# Fitting a nanobody to ribonuclease VapC

A glutamate projected from a helix of ribonuclease VapC, with an aspartate on one side and a hydrophobic valine and leucine on the other. The starting nanobody met it with both an arginine and an aromatic ring. Nothing here was measured: every structure and every effect on binding was computed.

Target: MKLVDTSSWVEYLRDRESEAGDTVEVLVLSGEAAWCDITLVELWQGVRGAREKRELAAMEDEIEHVPVDATVWRLASKLALRSREKGLTVPLSDLVIAACAVAHGLELEHCDKHFDALLPLAKAL

Starting binder: QVQLVESGGGSVQPGGSLRLSCVVSGYDFDDYFNGWFRQVPGKGLEWVSGIRGSKGTTYYADSVKGRFTISQDNAKNTVYLQMNSLKPEDTAMYYCAAGPRGRLGRGGFKYWGKGTQVTVSS

Residues are numbered sequentially along each chain, with no antibody scheme. The glutamate was target E25, and its neighbours were D22, V26 and L29. Each trial changed the template, meaning the best design so far, and was judged against it.

## The loops facing the acidic patch

Trial 1 made R52→H + R101→Y. Binder R52, in CDR2, had formed salt bridges with target D22 and E25, while R101, in CDR3, lay against target R16 and hydrogen-bonded to its backbone. Introducing the pair greatly decreased predicted affinity. The variant could not be placed reliably, so its contacts were unknown. Removing two positive charges near an acidic surface was a plausible cause, but neither change could be blamed alone.

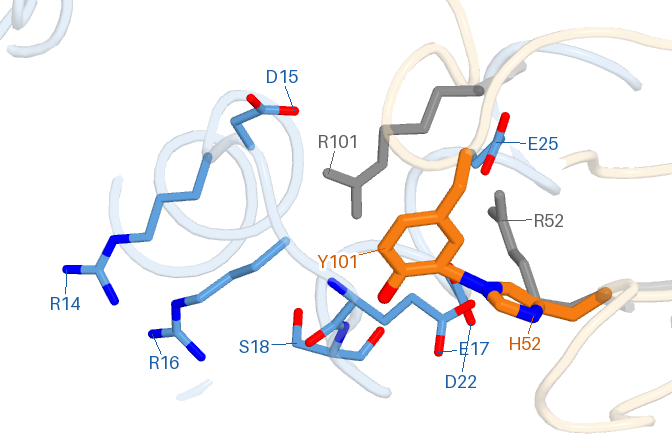
R52→H + R101→Y overlaid on the template's pose near target R16, D22 and E25, with old side chains gray, new ones orange and target residues blue. Dashes in these pictures mark polar contacts in a single prediction; the text counts only contacts that most of the models share.

Trial 2 made F33→V + R52→K, replacing the same arginine and a CDR1 ring that rested on target E25 and L29. The predicted effect was about neutral, and the template stayed. K52 bridged only to E25, and V33 had no stable partner. Binder S54 and F109 lost contacts, while R103 and R106 gained hydrogen bonds, which perhaps compensated.

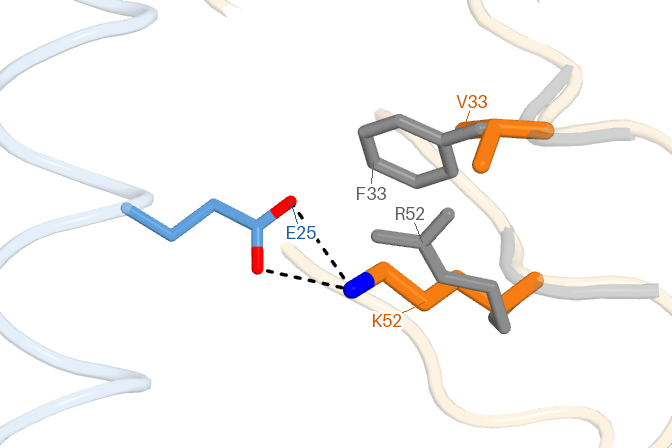
F33→V + R52→K beside target E25.

Trial 3 made K55→S, at a CDR2 lysine that only grazed target E17. Neither design was the clearly better predicted binder, so the template was kept. S55 made no lasting contact, suggesting a peripheral position.

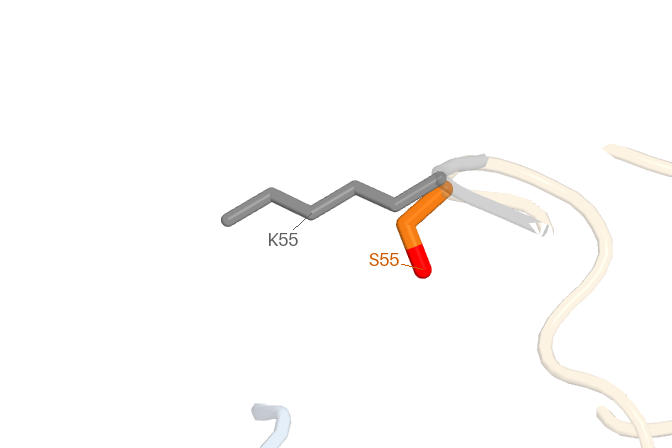
K55→S, with no target residue close enough to draw.

## CDR3 against the helices

Trial 4 made R103→V, where the binder's arginine had leaned on target E55 and formed a salt bridge with it. With valine in place, predicted affinity was lower. V103 found no stable partner, so the salt bridge had apparently been given up with nothing in return.

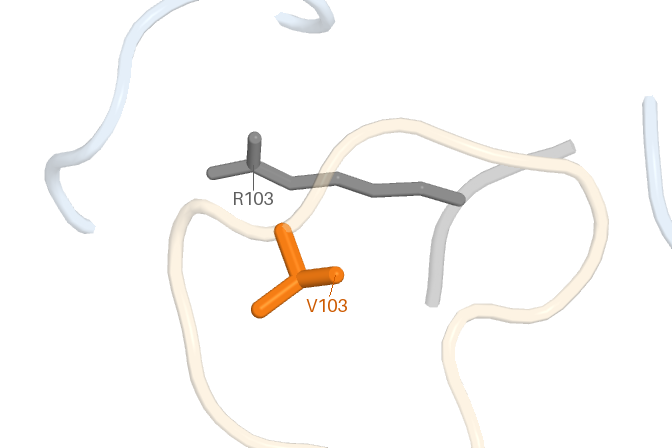
R103→V, with no target residue close enough to draw.

Trial 5 made G102→R + R103→V. Binder G102 had only brushed target Y12 and E25, while R103 paired with target E55. Introducing both increased predicted affinity, and the variant became the template.

R102 formed salt bridges with target D22 and E25, lay against Y12 and G21, and hydrogen-bonded to their backbones. The binder's backbone also engaged, bonding from V103 to target Y12 and E25 and from G105 to Y12, while binder L104 settled onto Y12 and L13. Since R103→V alone had hurt, the gain depended on R102, whose long, charged side chain probably helped seat the loop. Whether the valine helped in this setting was not tested.

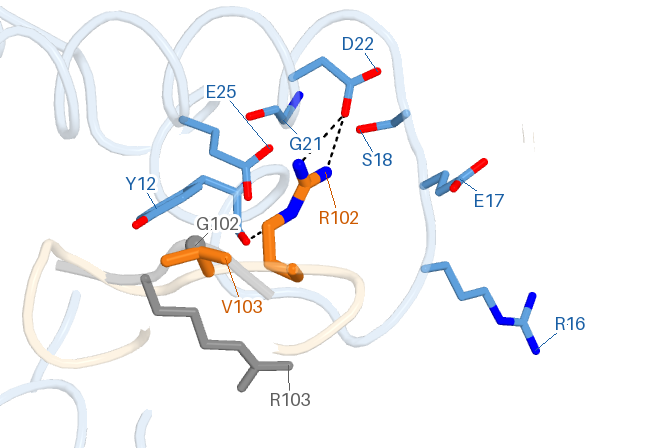
G102→R + R103→V near target Y12, G21, D22 and E25.

Trial 6 made R106→P. Binder R106 had rested on target E62 and hydrogen-bonded to it through its own backbone. The effect was a reduction in predicted binding. P106 merely grazed target L29, binder L104 exchanged target L13 for M59, and G105 lost its bond to target Y12. Proline has no amide hydrogen and restricts the backbone, either of which could have unsettled the loop.

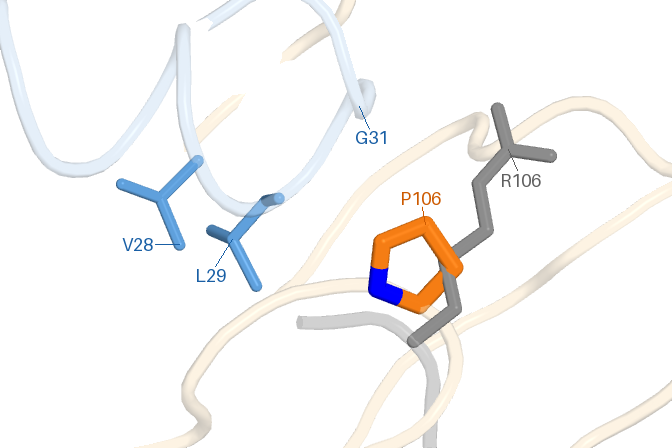
R106→P near target V28, L29 and G31.

Trial 7 made R102→H, at the arginine spanning target Y12, G21, D22 and E25. Of the two designs, the template was the better predicted binder. H102 bonded to the backbones of target Y12 and R14 and touched L13, but both salt bridges vanished, and binder V103 and L104 each lost a contact. Histidine, shorter and mostly neutral, probably suited these acidic surroundings less well.

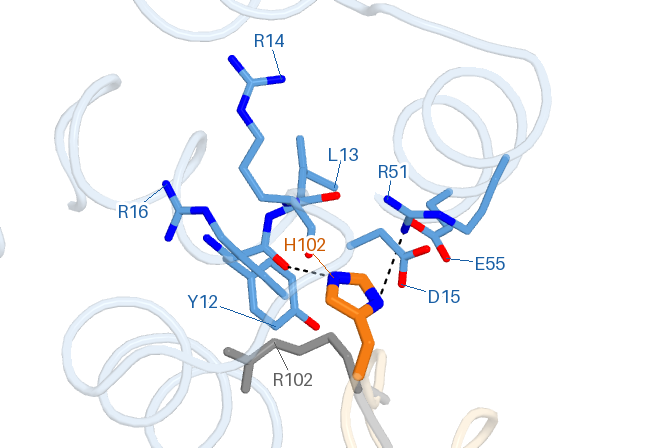
R102→H near target Y12, L13 and R14.

## CDR2 and the helix carrying D22

Trial 8 made Y59→H. Binder Y59 had hydrogen-bonded to target D22 and rested on V26. Once histidine was in the sequence, predicted affinity was essentially unchanged, and the template stayed. H59 lost the hydrogen bond but lay against both residues, while binder R102 added contact with target E25. A ring covering this spot seemed sufficient.

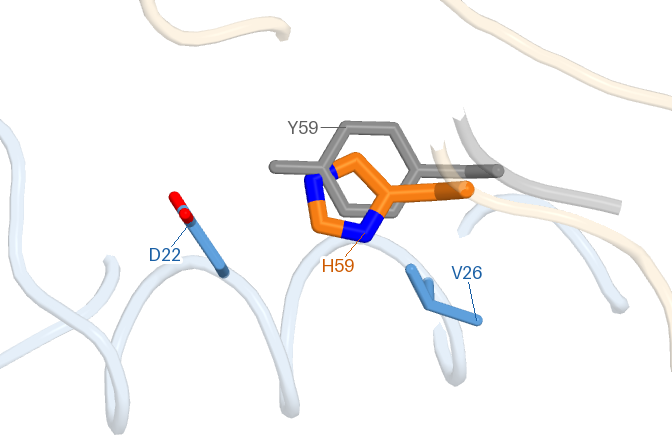
Y59→H beside target D22 and V26.

Trial 9 made Y59→H + V103→H, replacing that tyrosine and the valine whose backbone bonded to target Y12 and E25. Introducing them decreased predicted affinity. H59 behaved as before, but H103 only brushed target Y12 and D15, and binder R102 lost its hold on Y12 and its bond to G21. Given trial 8, the change at 103 was the likelier cause, perhaps because the ring displaced the loop.

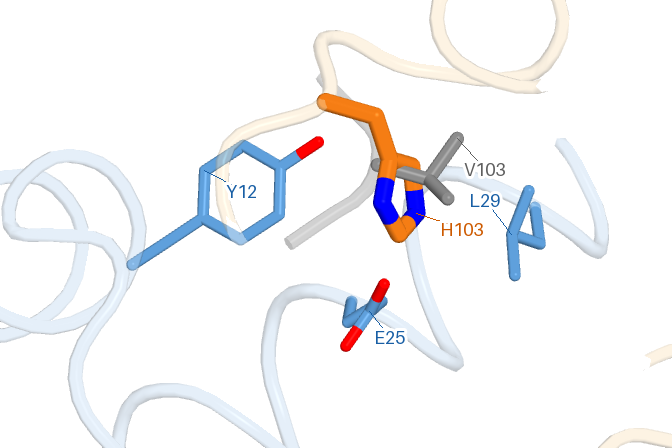
V103→H near target Y12, E25 and L29.

Trial 10 made R52→H alone, at the arginine paired with target D22 and E25. Judged against the template, predicted binding was reduced. H52 held no stable contact, although binder K55 now lay against target E17. Because lysine had been tolerated in trial 2, albeit beside another change, position 52 appeared to need reach and positive charge.

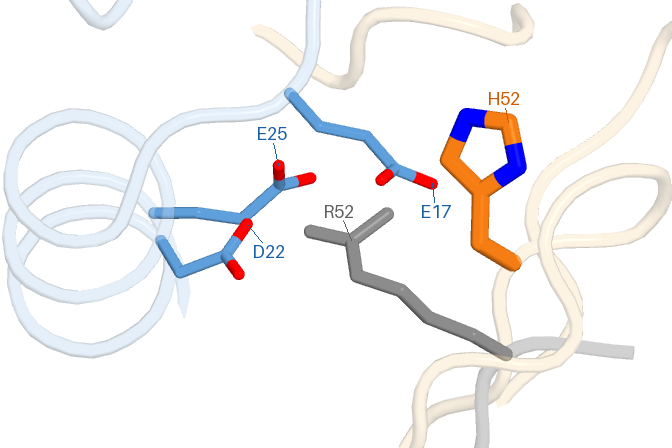
R52→H near target E17, D22 and E25.

## The patch around target Y12 and L13

Trial 11 made L104→V. Binder L104 had nestled against target Y12, L13 and E55. The template was predicted to bind better than the variant. V104 touched target M59 instead, and binder R102 lost contacts with Y12 and G21 and approached the positively charged target R51. Binder R52 and K55 gained contacts with target E17. Valine was probably too short to fill leucine's place.

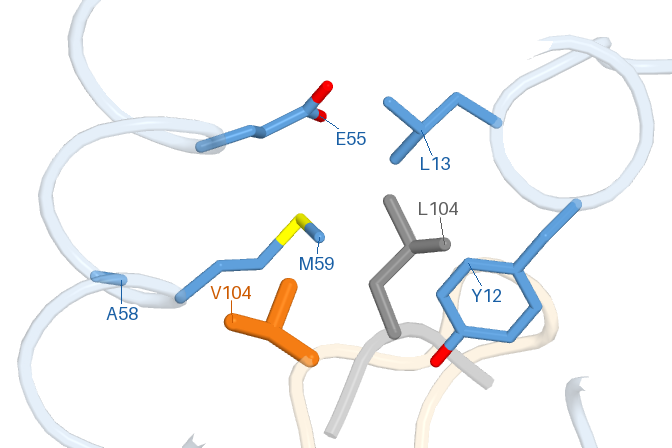
L104→V among target Y12, L13, E55 and M59.

Trial 12 made S54→Y + L104→H, changing that leucine and a CDR2 serine that scarcely reached target E17. With both in place, expected affinity was lower. Y54 remained just as marginal. H104 touched and hydrogen-bonded to target Y12 and E55 but missed L13, and binder R102 and V103 lost their bonds to Y12. This suggested a poor fit for a polar ring at 104, although the two changes were not separated.

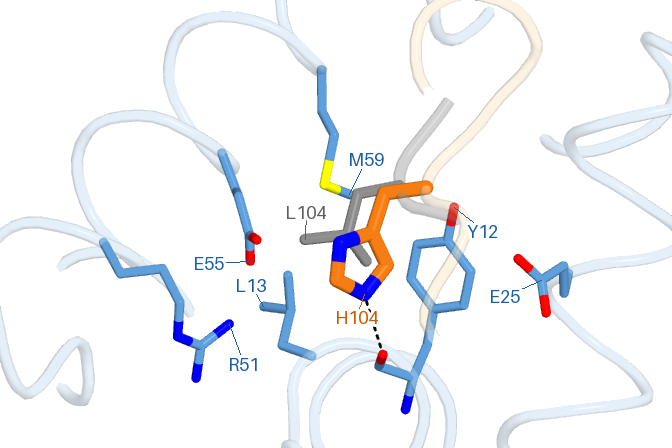
L104→H among target Y12, L13 and E55.

## CDR1 and CDR3, from target E25 to E62

Trial 13 made F33→R. In this template, binder F33 rested only on target L29. Introducing arginine increased predicted affinity, and the variant became the template. R33 formed a salt bridge with target E25, and the backbone of binder L104 gained a bond to target E55. Binder R102 meanwhile lost its contacts with Y12 and its bond to G21, and lay against target R51 despite their like charges. The new polar contacts presumably outweighed those costs.

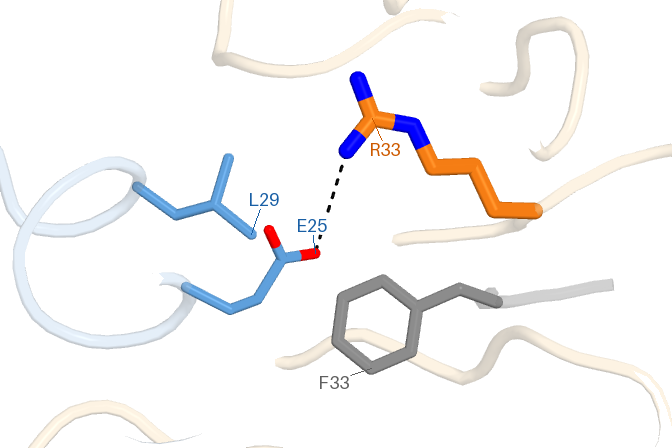
F33→R beside target E25 and L29.

Trial 14 made L104→V on this template, where the leucine touched target Y12 and L13 and its backbone bonded to E55. The predicted effect was weaker binding. V104 touched target Y12 and M59 but lost L13 and the E55 bond, and binder R102 no longer rested on R51. Again, the shorter side chain seemed unable to span the patch.

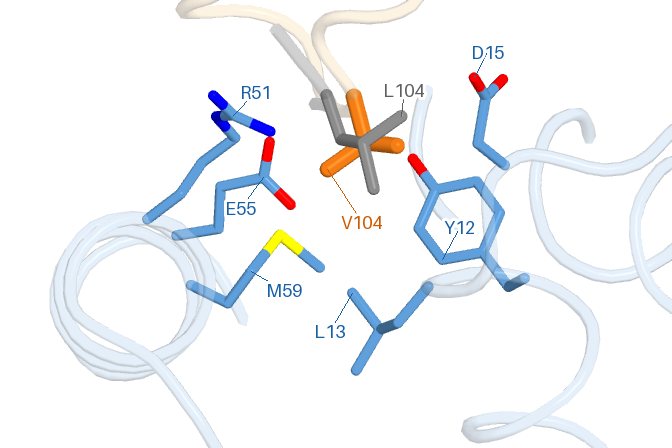
L104→V near target Y12, L13, E55 and M59.

Trial 15 made L104→V + R106→P, changing that leucine and the arginine that lay on target L29 and E62, with a backbone bond to E62. Of the two designs, the template was by far the better predicted binder. V104 barely reached target Y12 and E55, and P106 touched E62 without the hydrogen bond. The loss exceeded that from valine alone, suggesting that proline removed a second support from the loop.

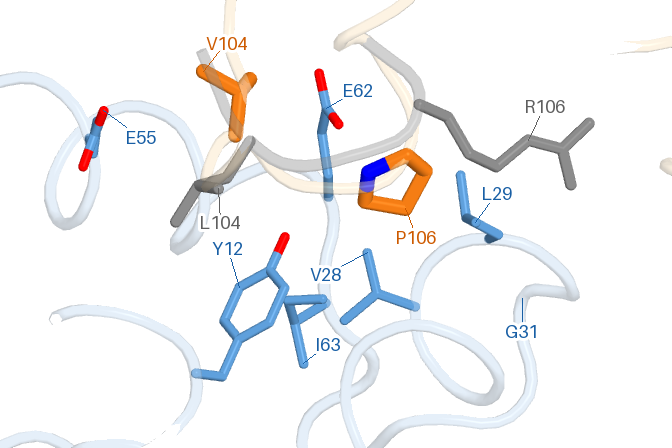
L104→V + R106→P near target Y12, L29, E55 and E62.

Trial 16 made R106→P + K110→E. Binder R106 had engaged target L29 and E62, whereas K110 had no stable partner. Once both changes were in, predicted affinity was much lower. Neither new residue held the target, and the backbone bonds from binder L104 to target E55 and from G107 to target E62 disappeared. Proline probably distorted the loop, and extra negative charge may have been unwelcome near an acidic site, but their shares were unknown.

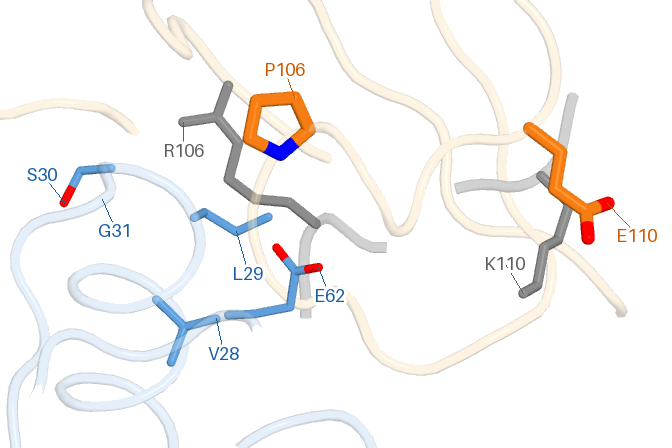
R106→P + K110→E with target V28, L29 and E62.

## The whole interface

The best design came from trial 13 and carried F33→R + G102→R + R103→V. It was predicted to bind far better than the starting nanobody, with moderate confidence in the modelled interface.

Final binder: QVQLVESGGGSVQPGGSLRLSCVVSGYDFDDYRNGWFRQVPGKGLEWVSGIRGSKGTTYYADSVKGRFTISQDNAKNTVYLQMNSLKPEDTAMYYCAAGPRRVLGRGGFKYWGKGTQVTVSS

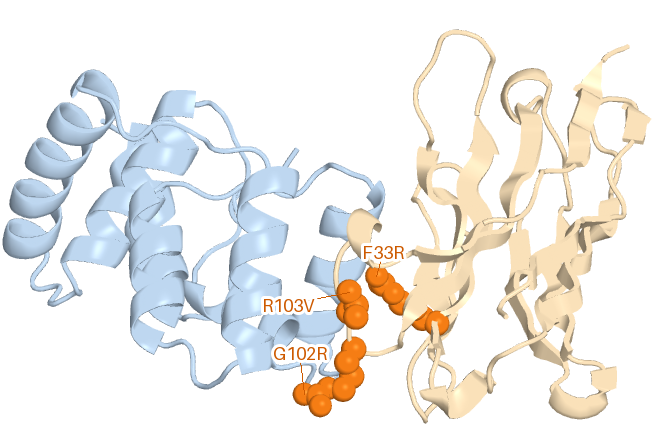
The final complex, with the target pale blue, the binder pale orange and the side chains that differ from the start as orange spheres.

The predictions favored long, positive side chains facing the target's acids. In the final model, binder R33 and R52 shared target E25, and R52 also reached D15. Arginine was preferred at binder position 102, alongside valine at 103, although its final contact with target R51 did not explain that preference.

Around these charges, the favored design placed leucine at 104 against target Y12 and L13, and a ring at 59 over D22 and V26. Binder W47 and F109, never varied, covered target L29. The binder's backbone from 104 to 107 supplied hydrogen bonds to target Y12, E55 and E62.

The predictions argued against histidine at binder positions 52 and 102, and probably at 103 and 104, as well as valine at 104 and proline at 106. They favored positive charge around target E25, held beside a CDR3 that could cover the hydrophobic patch and keep its backbone hydrogen bonds.